Scientist: The target is 3,4-dihydroxy-2-butanone 4-phosphate synthase from Yersinia pestis: MNQTLLSDFGTPVERVERAIDALRNGRGVMVLDDESRENEGDMVFAAEAMTLEQMALTIRHGSGIVCLCITDERRQQLDLPMMVTHNSSQFQTAFTVTIEAAEGVTTGVSAADRLTTIRKAIADNAKPADLNRPGHVFPLRGQPGGVLSRRGHTEASIDLATLAGYKPAGVLCELTNDDGSMAHAPEVIAFAKLHDMPVVTIDDLAAYLQSRAKKAS

The starting design is a minibinder of 68 residues: MKKIIDQLKLNKKLAIGLQRIADKQMEENKGDPEEQKEVREYFGINAEHWAENAAIVILILIEEELAQ

Modelled complex:
Amino acid sequence: MNQTLLSDFGTPVERVERAIDALRNGRGVMVLDDESRENEGDMVFAAEAMTLEQMALTIRHGSGIVCLCITDERRQQLDLPMMVTHNSSQFQTAFTVTIEAAEGVTTGVSAADRLTTIRKAIADNAKPADLNRPGHVFPLRGQPGGVLSRRGHTEASIDLATLAGYKPAGVLCELTNDDGSMAHAPEVIAFAKLHDMPVVTIDDLAAYLQSRAKKAS
Amino acid sequence: MKKIIDQLKLNKKLAIGLQRIADKQMEENKGDPEEQKEVREYFGINAEHWAENAAIVILILIEEELAQ
Repeated sequence: MNQTLLSDFGTPVERVERAIDALRNGRGVMVLDDESRENEGDMVFAAEAMTLEQMALTIRHGSGIVCLCITDERRQQLDLPMMVTHNSSQFQTAFTVTIEAAEGVTTGVSAADRLTTIRKAIADNAKPADLNRPGHVFPLRGQPGGVLSRRGHTEASIDLATLAGYKPAGVLCELTNDDGSMAHAPEVIAFAKLHDMPVVTIDDLAAYLQSRAKKAS
Repeated sequence: MKKIIDQLKLNKKLAIGLQRIADKQMEENKGDPEEQKEVREYFGINAEHWAENAAIVILILIEEELAQ
């Protein structure tokens, strides 16, 4: 049961606070989906603070598909069309066209090249011409309102980065096992312990933000 | 040789990952044929791009190995 497995990472509030603190100190976090007892988890980093070593770790141990989670405002600034042009449901994962830095990369697939692409995409004055399409980084548009509007890893990564004091942009990649299968909560927890990363659930974060919203109103 | 083997393992992982995410997106868009068509086109374009770059990287590593 996920709650039993998560006891080493604190109460729901403590898990969120530890995740925020880890991101503030330039570390990554594991974010678990609450849809089942054996949640799948994403490695999550603040895009602004992600290091080359963290990108290499992500590519080595994750699915290999690195997503840059951004606000709709950033998506519009970069002129990134959505994968799906008709909006039939806001619950769908909101992929945009893939991106590559226009300059400063080779093939675009290495850890260094993907990190360069991300840094170019989140720069304050980033322009559409700074990026080629397609590429090896997969932007995801976060639903306005964050996890309170959509309970997804996309929204969680943006909210966590924002709470940690960074630009509202996160980097995520699904954790996989060596045989290519998806890691579930036990494997995610073991990975987090090995790499000194906190673990937080999307429900933990949503409850945390809901509590803050009630206090502020 | 180690660099070539490591890159081949990475290329395989990326291909599997791309297919897995494509399958998820087809499922998320089931019930809307037009959206599913857009999903197929998106991942088709990205799969072609990745395959070309993967081949180029491997050829570069082979050329480097043979030049030693």

Where do they meet?

Colleague: Two binder helices lie across a site made largely of target loops. It offers nonpolar side chains such as Ile65, Met83, Phe95 and Phe138, polar ones such as Thr85, Thr107 and His136, and the acidic Glu40 and Glu174. All the structures and binding effects here come from computation, not measurement.

Scientist: With that design as the baseline, what happens on changing binder tyrosine 42 to phenylalanine?

Colleague: Predicted affinity falls sharply. Tyr42, in the second helix, rests against the target's Met83, Phe95, Thr96, Val97 and Phe138 and hydrogen-bonds to the Thr96 backbone. Phenylalanine lacks only the hydroxyl, yet the binder can no longer be placed reliably, which suggests that this bond anchors the ring.

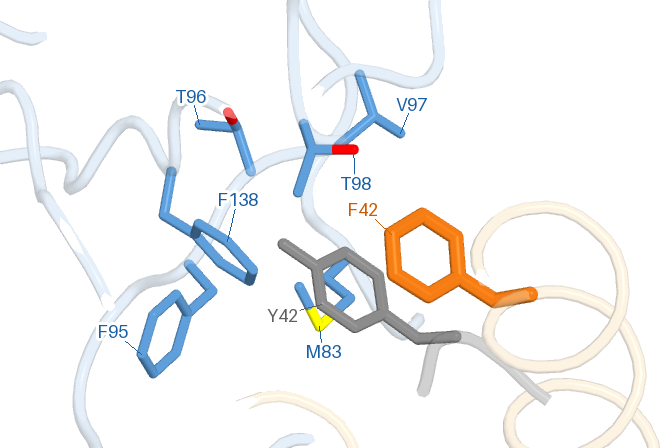
Tyrosine 42 to phenylalanine, with the old side chain gray, the new one orange and target residues, including Met83, Phe95 and Thr96, blue. The close-ups each come from a single predicted structure, whose polar contacts are dashed; some don't hold up in repeat predictions, and the text doesn't count them.

Scientist: What about tryptophan 50 to histidine, in the same helix?

Colleague: That gives a large predicted loss. Trp50 touches target Ile65, His136 and Phe138 and hydrogen-bonds to the Gly135 backbone. With histidine, the binding mode is uncertain. Its smaller, more polar ring probably covers this patch poorly.

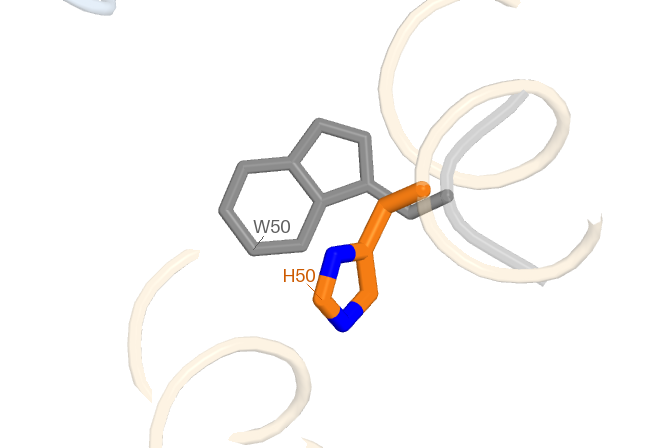
Tryptophan 50 to histidine, with the old binder overlaid on the new pose.

Scientist: And glutamate 38 to leucine?

Colleague: Computed binding goes far down. Glu38, early in the second helix, lies against target Val84 and Thr85 and hydrogen-bonds to the backbone and side chain of Thr85. A leucine side chain cannot make such bonds, which may be why no convincing complex emerges.

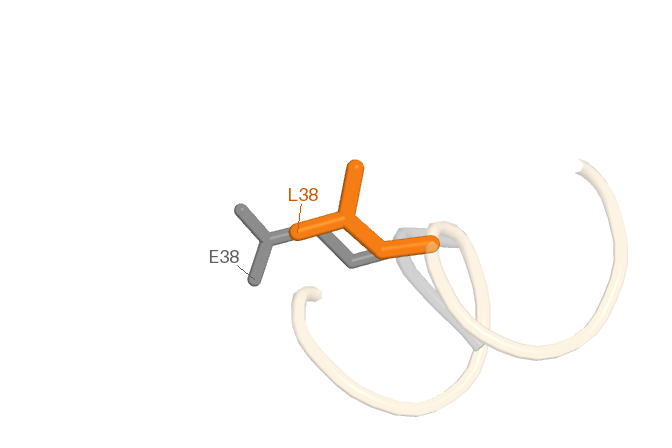
Glutamate 38 to leucine, with the old binder superimposed on the new pose.

Scientist: In the first helix, how does lysine 13 to tryptophan fare?

Colleague: Predicted binding is much weaker, with no dependable placement. Lys13 touches target Ser63 and hydrogen-bonds to the backbone of Ile59 and Arg60. A flexible chain ending in an amine suits backbone carbonyls, and a bulky ring likely cannot reach them in the same way.

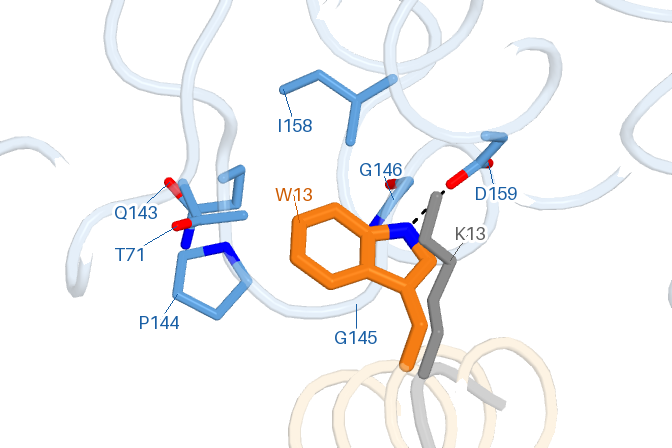
Lysine 13 to tryptophan, with the old binder overlaid on the new pose near target Thr71, Gln143 and Ile158.

Scientist: Suppose a design combines glutamine 25 to histidine with tryptophan 50 to serine.

Colleague: Predicted affinity decreases greatly, and the binder's position becomes unclear. In the baseline, Gln25 of the first helix meets target Met83 and Phe95, while Trp50 covers Ile65, His136 and Phe138. Removing the large ring is a plausible cause, but the effects of the two changes cannot be separated.

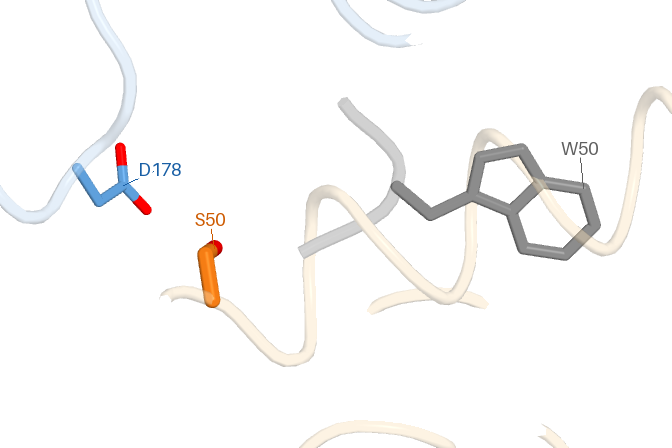
Tryptophan 50 to serine, with the old binder overlaid on the new pose near target Asp178.

Scientist: What does glycine 17 to valine do?

Colleague: It brings a steep predicted loss. Gly17, in the first helix, only grazes target Ser63 and Ile65, and the valine design has no trustworthy pose. The helix may pass too close to the target here to admit a branched side chain.

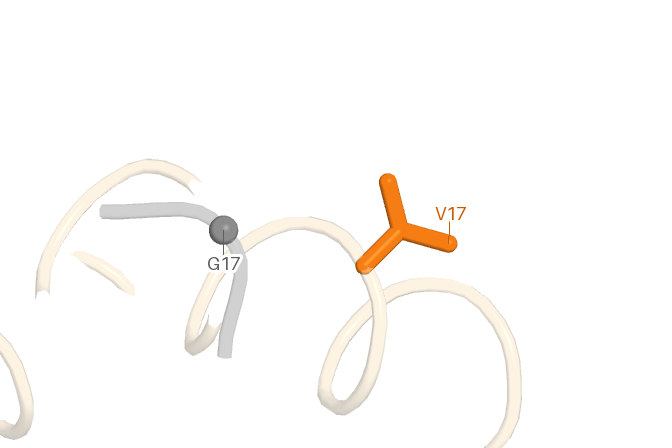
Glycine 17 to valine, with the old binder laid over the new pose.

Scientist: How about leucine 14 to tyrosine together with glutamate 35 to alanine?

Colleague: Predicted affinity rises, and this becomes the baseline. In the first helix, Leu14 touches target Gly64, whereas Tyr14 reaches Ile65, Arg114 and His136. In the second, Ala35 gives up the glutamate's hydrogen bonds to target Ser88 and Gln92 and just brushes Val84 and His86. Elsewhere, binder Arg20 gains a salt bridge to target Glu40, while some other contacts lapse. The ring's broader packing could explain the gain, though neither change appears alone.

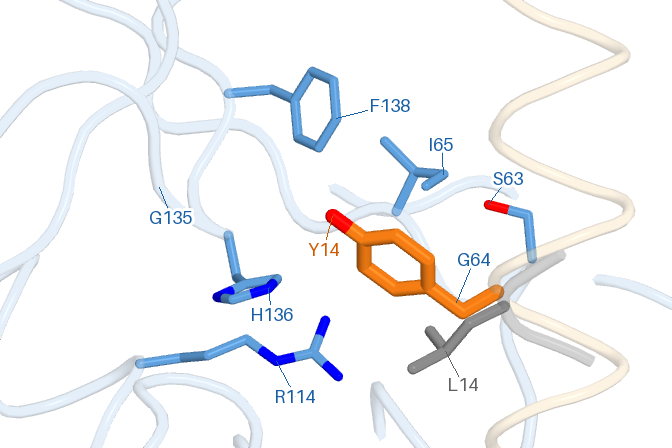
Leucine 14 to tyrosine, among target Gly64, Ile65, Arg114 and His136.

Scientist: From there, what follows from glutamine 25 to aspartate?

Colleague: Computed binding goes down sharply. Gln25 lies against target Phe95 in this baseline, and with aspartate there is no well-defined complex. A shorter, charged side chain is probably costly to bury beside that aromatic ring.

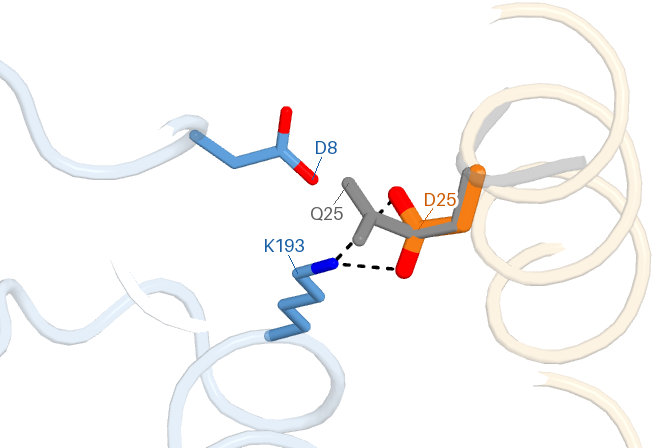
Glutamine 25 to aspartate, with the old binder overlaid on the new pose near target Asp8 and Lys193.

Scientist: And glutamate 38 to tyrosine?

Colleague: Predicted binding is far weaker, and the pose is unresolved. Glu38 here hydrogen-bonds to target Thr85 and the backbone of Thr85 and His86. Taken with leucine, this suggests that the loop prefers a slender polar partner to a greasy or bulky one.

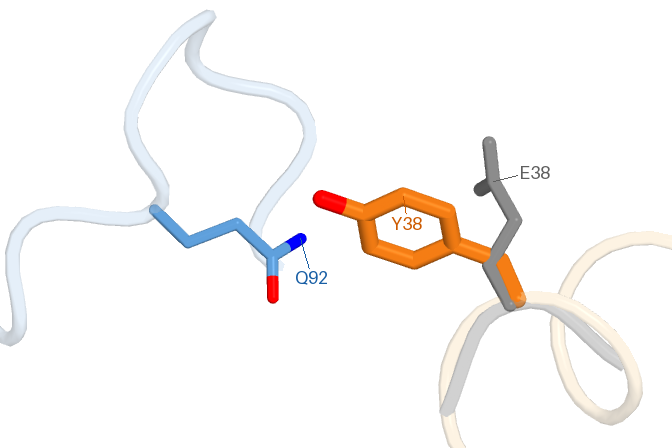
Glutamate 38 to tyrosine, with the old binder overlaid on the new pose near target Gln92.

Scientist: What comes of phenylalanine 43 to isoleucine, in the second helix?

Colleague: Predicted affinity is about the same. Phe43 leans on target Met83, while isoleucine makes no lasting target contact, and other contacts shift in both directions. The ring seems dispensable, but the baseline keeps it.

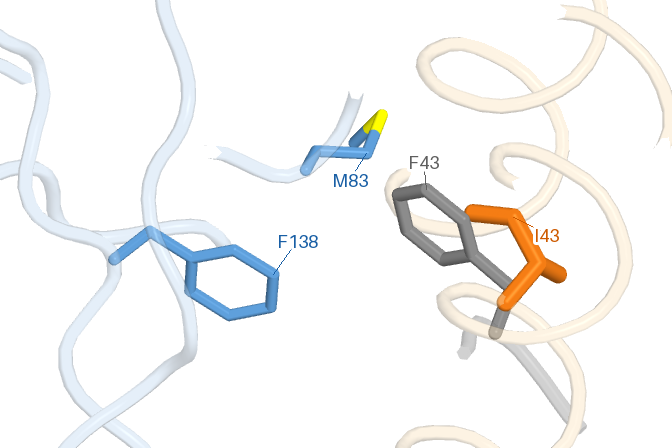
Phenylalanine 43 to isoleucine, with target Met83 and Phe138.

Scientist: Farther along that helix, what about asparagine 53 to tyrosine?

Colleague: Predicted affinity decreases, so Asn53 stays. Both side chains touch target Thr107 and His136. Binder Ile56 loses its contact with Thr107, but new contacts form elsewhere, so the contacts do not clearly explain the loss.

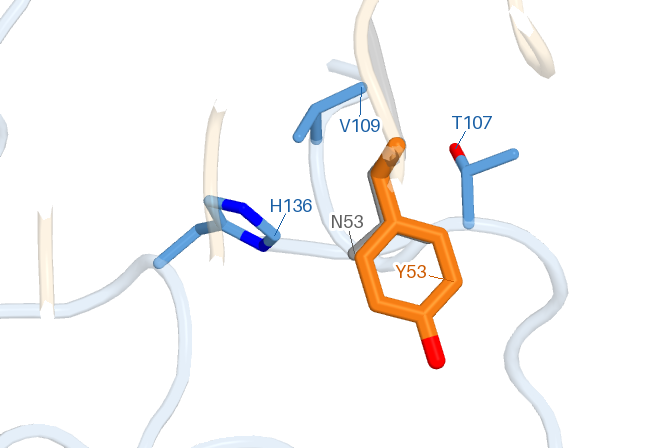
Asparagine 53 to tyrosine, beside target Thr107, Val109 and His136.

Scientist: How does tyrosine 14 to glutamate compare?

Colleague: It is a large predicted loss, with no reliable docking. Tyr14 lies against target Ile65, Arg114 and His136. Glutamate might seem a natural partner for the arginine, but this spot apparently needs the nonpolar surface that leucine and tyrosine offer.

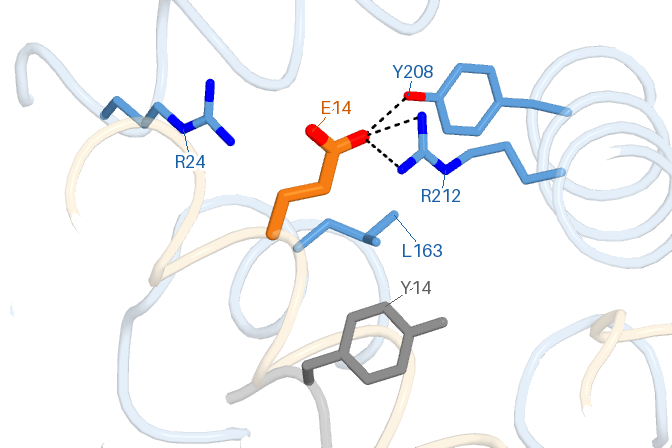
Tyrosine 14 to glutamate, with the old binder overlaid on the new pose near target Arg24, Leu163, Tyr208 and Arg212.

Scientist: And alanine 35 to asparagine?

Colleague: Computed binding holds roughly level, and alanine stays. Where Ala35 skims target Val84 and His86, asparagine settles against them and hydrogen-bonds to Thr85 and His86. Such bonds may do little more than replace those made with water.

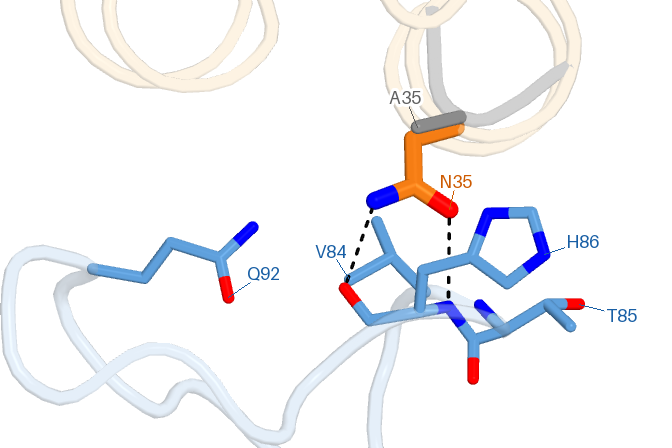
Alanine 35 to asparagine, with target Val84, Thr85, His86 and Gln92.

Scientist: In the loop between the helices, what does aspartate 32 to asparagine do?

Colleague: Predicted affinity hardly moves. Asp32 sits at the fringe of target His86 and Asn87, and asparagine hydrogen-bonds to the His86 backbone. Among other shifts, binder Arg20 loses its salt bridges to target Glu40 and Glu174, so gains and losses may cancel. The baseline retains Asp32.

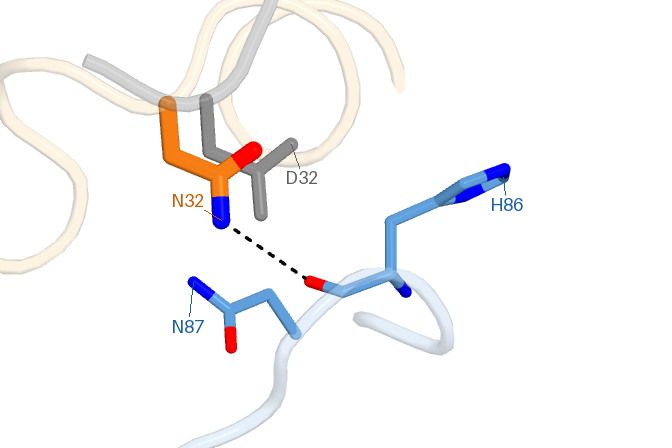
Aspartate 32 to asparagine, next to target His86 and Asn87.

Scientist: What about glutamate 38 to glutamine?

Colleague: Predicted binding is stronger, and the change joins the baseline. Gln38 still touches target Val84 and hydrogen-bonds to the backbone and side chain of Thr85. Nearby, binder Asp32, Ala35 and Val39 gain contacts with target His86, Val84 and Met83, respectively. Unlike leucine or tyrosine, glutamine preserves glutamate's shape and polar tip. It also sheds the charge and can donate hydrogen bonds, which may suit this loop better.

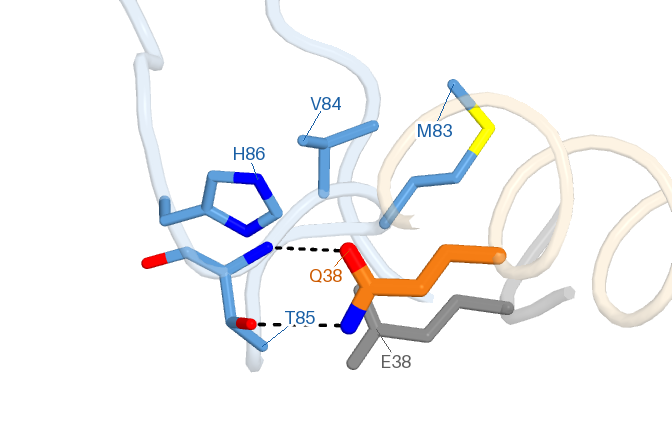
Glutamate 38 to glutamine, alongside target Met83, Val84, Thr85 and His86.

Scientist: Suppose asparagine 29 to histidine comes with tryptophan 50 to phenylalanine.

Colleague: Computed binding is essentially unchanged, and neither is carried forward. At the end of the first helix, His29 firms up the asparagine's faint contacts with target Val84 and Gln92 and hydrogen-bonds to Asn87. Trp50 touches just target His136 in this baseline, and Phe50 keeps that contact and adds Val109. A nonpolar aromatic ring may suffice, although one change could be masking the other.

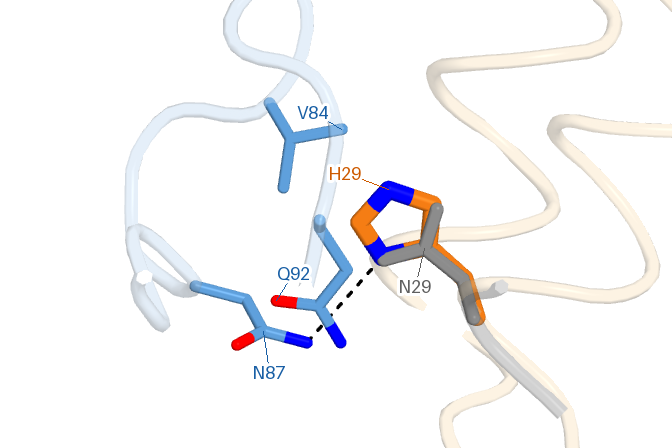
Asparagine 29 to histidine, with target Val84, Asn87 and Gln92.

Scientist: And asparagine 46 to glutamine, midway along the second helix?

Colleague: Predicted affinity stays about level, so Asn46 remains. Both residues touch and hydrogen-bond to target Thr98, and the longer glutamine also reaches Phe138 and the Gly135 backbone. Losses along the first helix, at target Ile59, Ile65 and Met83, may offset that.

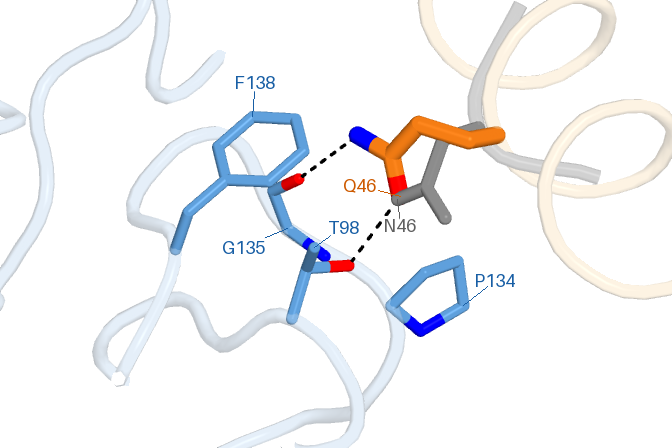
Asparagine 46 to glutamine, among target Thr98, Pro134, Gly135 and Phe138.

Scientist: What happens with valine 57 to threonine?

Colleague: Predicted affinity increases, and the change is kept. Val57, late in the second helix, rests on target Thr107 and Val109. Threonine has a similar shape with a hydroxyl replacing a methyl, and it hydrogen-bonds to Thr107. That polar match plausibly accounts for the gain, even as binder Ala35 and Tyr42 lose their packing against target Val84 and Phe95, respectively.

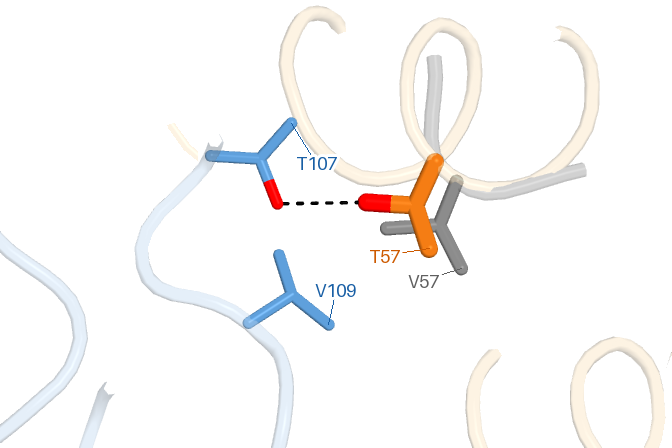
Valine 57 to threonine, beside target Thr107 and Val109.

Scientist: Which design ranks best overall?

Colleague: The one combining leucine 14 to tyrosine, glutamate 35 to alanine, glutamate 38 to glutamine and valine 57 to threonine. Its predicted binding is far stronger than the starting design's, and its interface is modelled with confidence. Its sequence is: MKKIIDQLKLNKKYAIGLQRIADKQMEENKGDPEAQKQVREYFGINAEHWAENAAITILILIEEELAQ

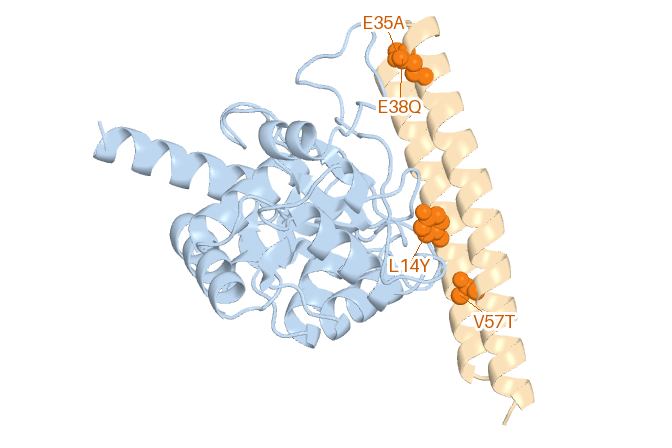
The whole final complex, with the target pale blue, the binder pale orange and the side chains that differ from the start as orange spheres.

Scientist: So what does this target want from a binder?

Colleague: On the first helix, the predictions favor Lys13 reaching the target backbone around Arg60, Tyr14 against target Ile65, Arg114 and His136, tiny Gly17, and neutral Gln25 beside target Phe95. Binder Arg20 and Lys24 pair with the target's acidic residues, though no change tests them.

On the second helix, they favor Gln38 bonding to target Thr85, Tyr42 with its hydroxyl for the target's Thr96 backbone, tryptophan or perhaps phenylalanine at 50 against target His136, and Thr57 bonding to target Thr107. Binder positions 32, 35, 43 and 46 appear more tolerant, and extra contacts there need not raise predicted affinity.

They disfavor added bulk at binder positions 13, 17 and 53, acidic side chains at 14 and 25, leucine or tyrosine at 38, phenylalanine at 42, and smaller polar residues at 50.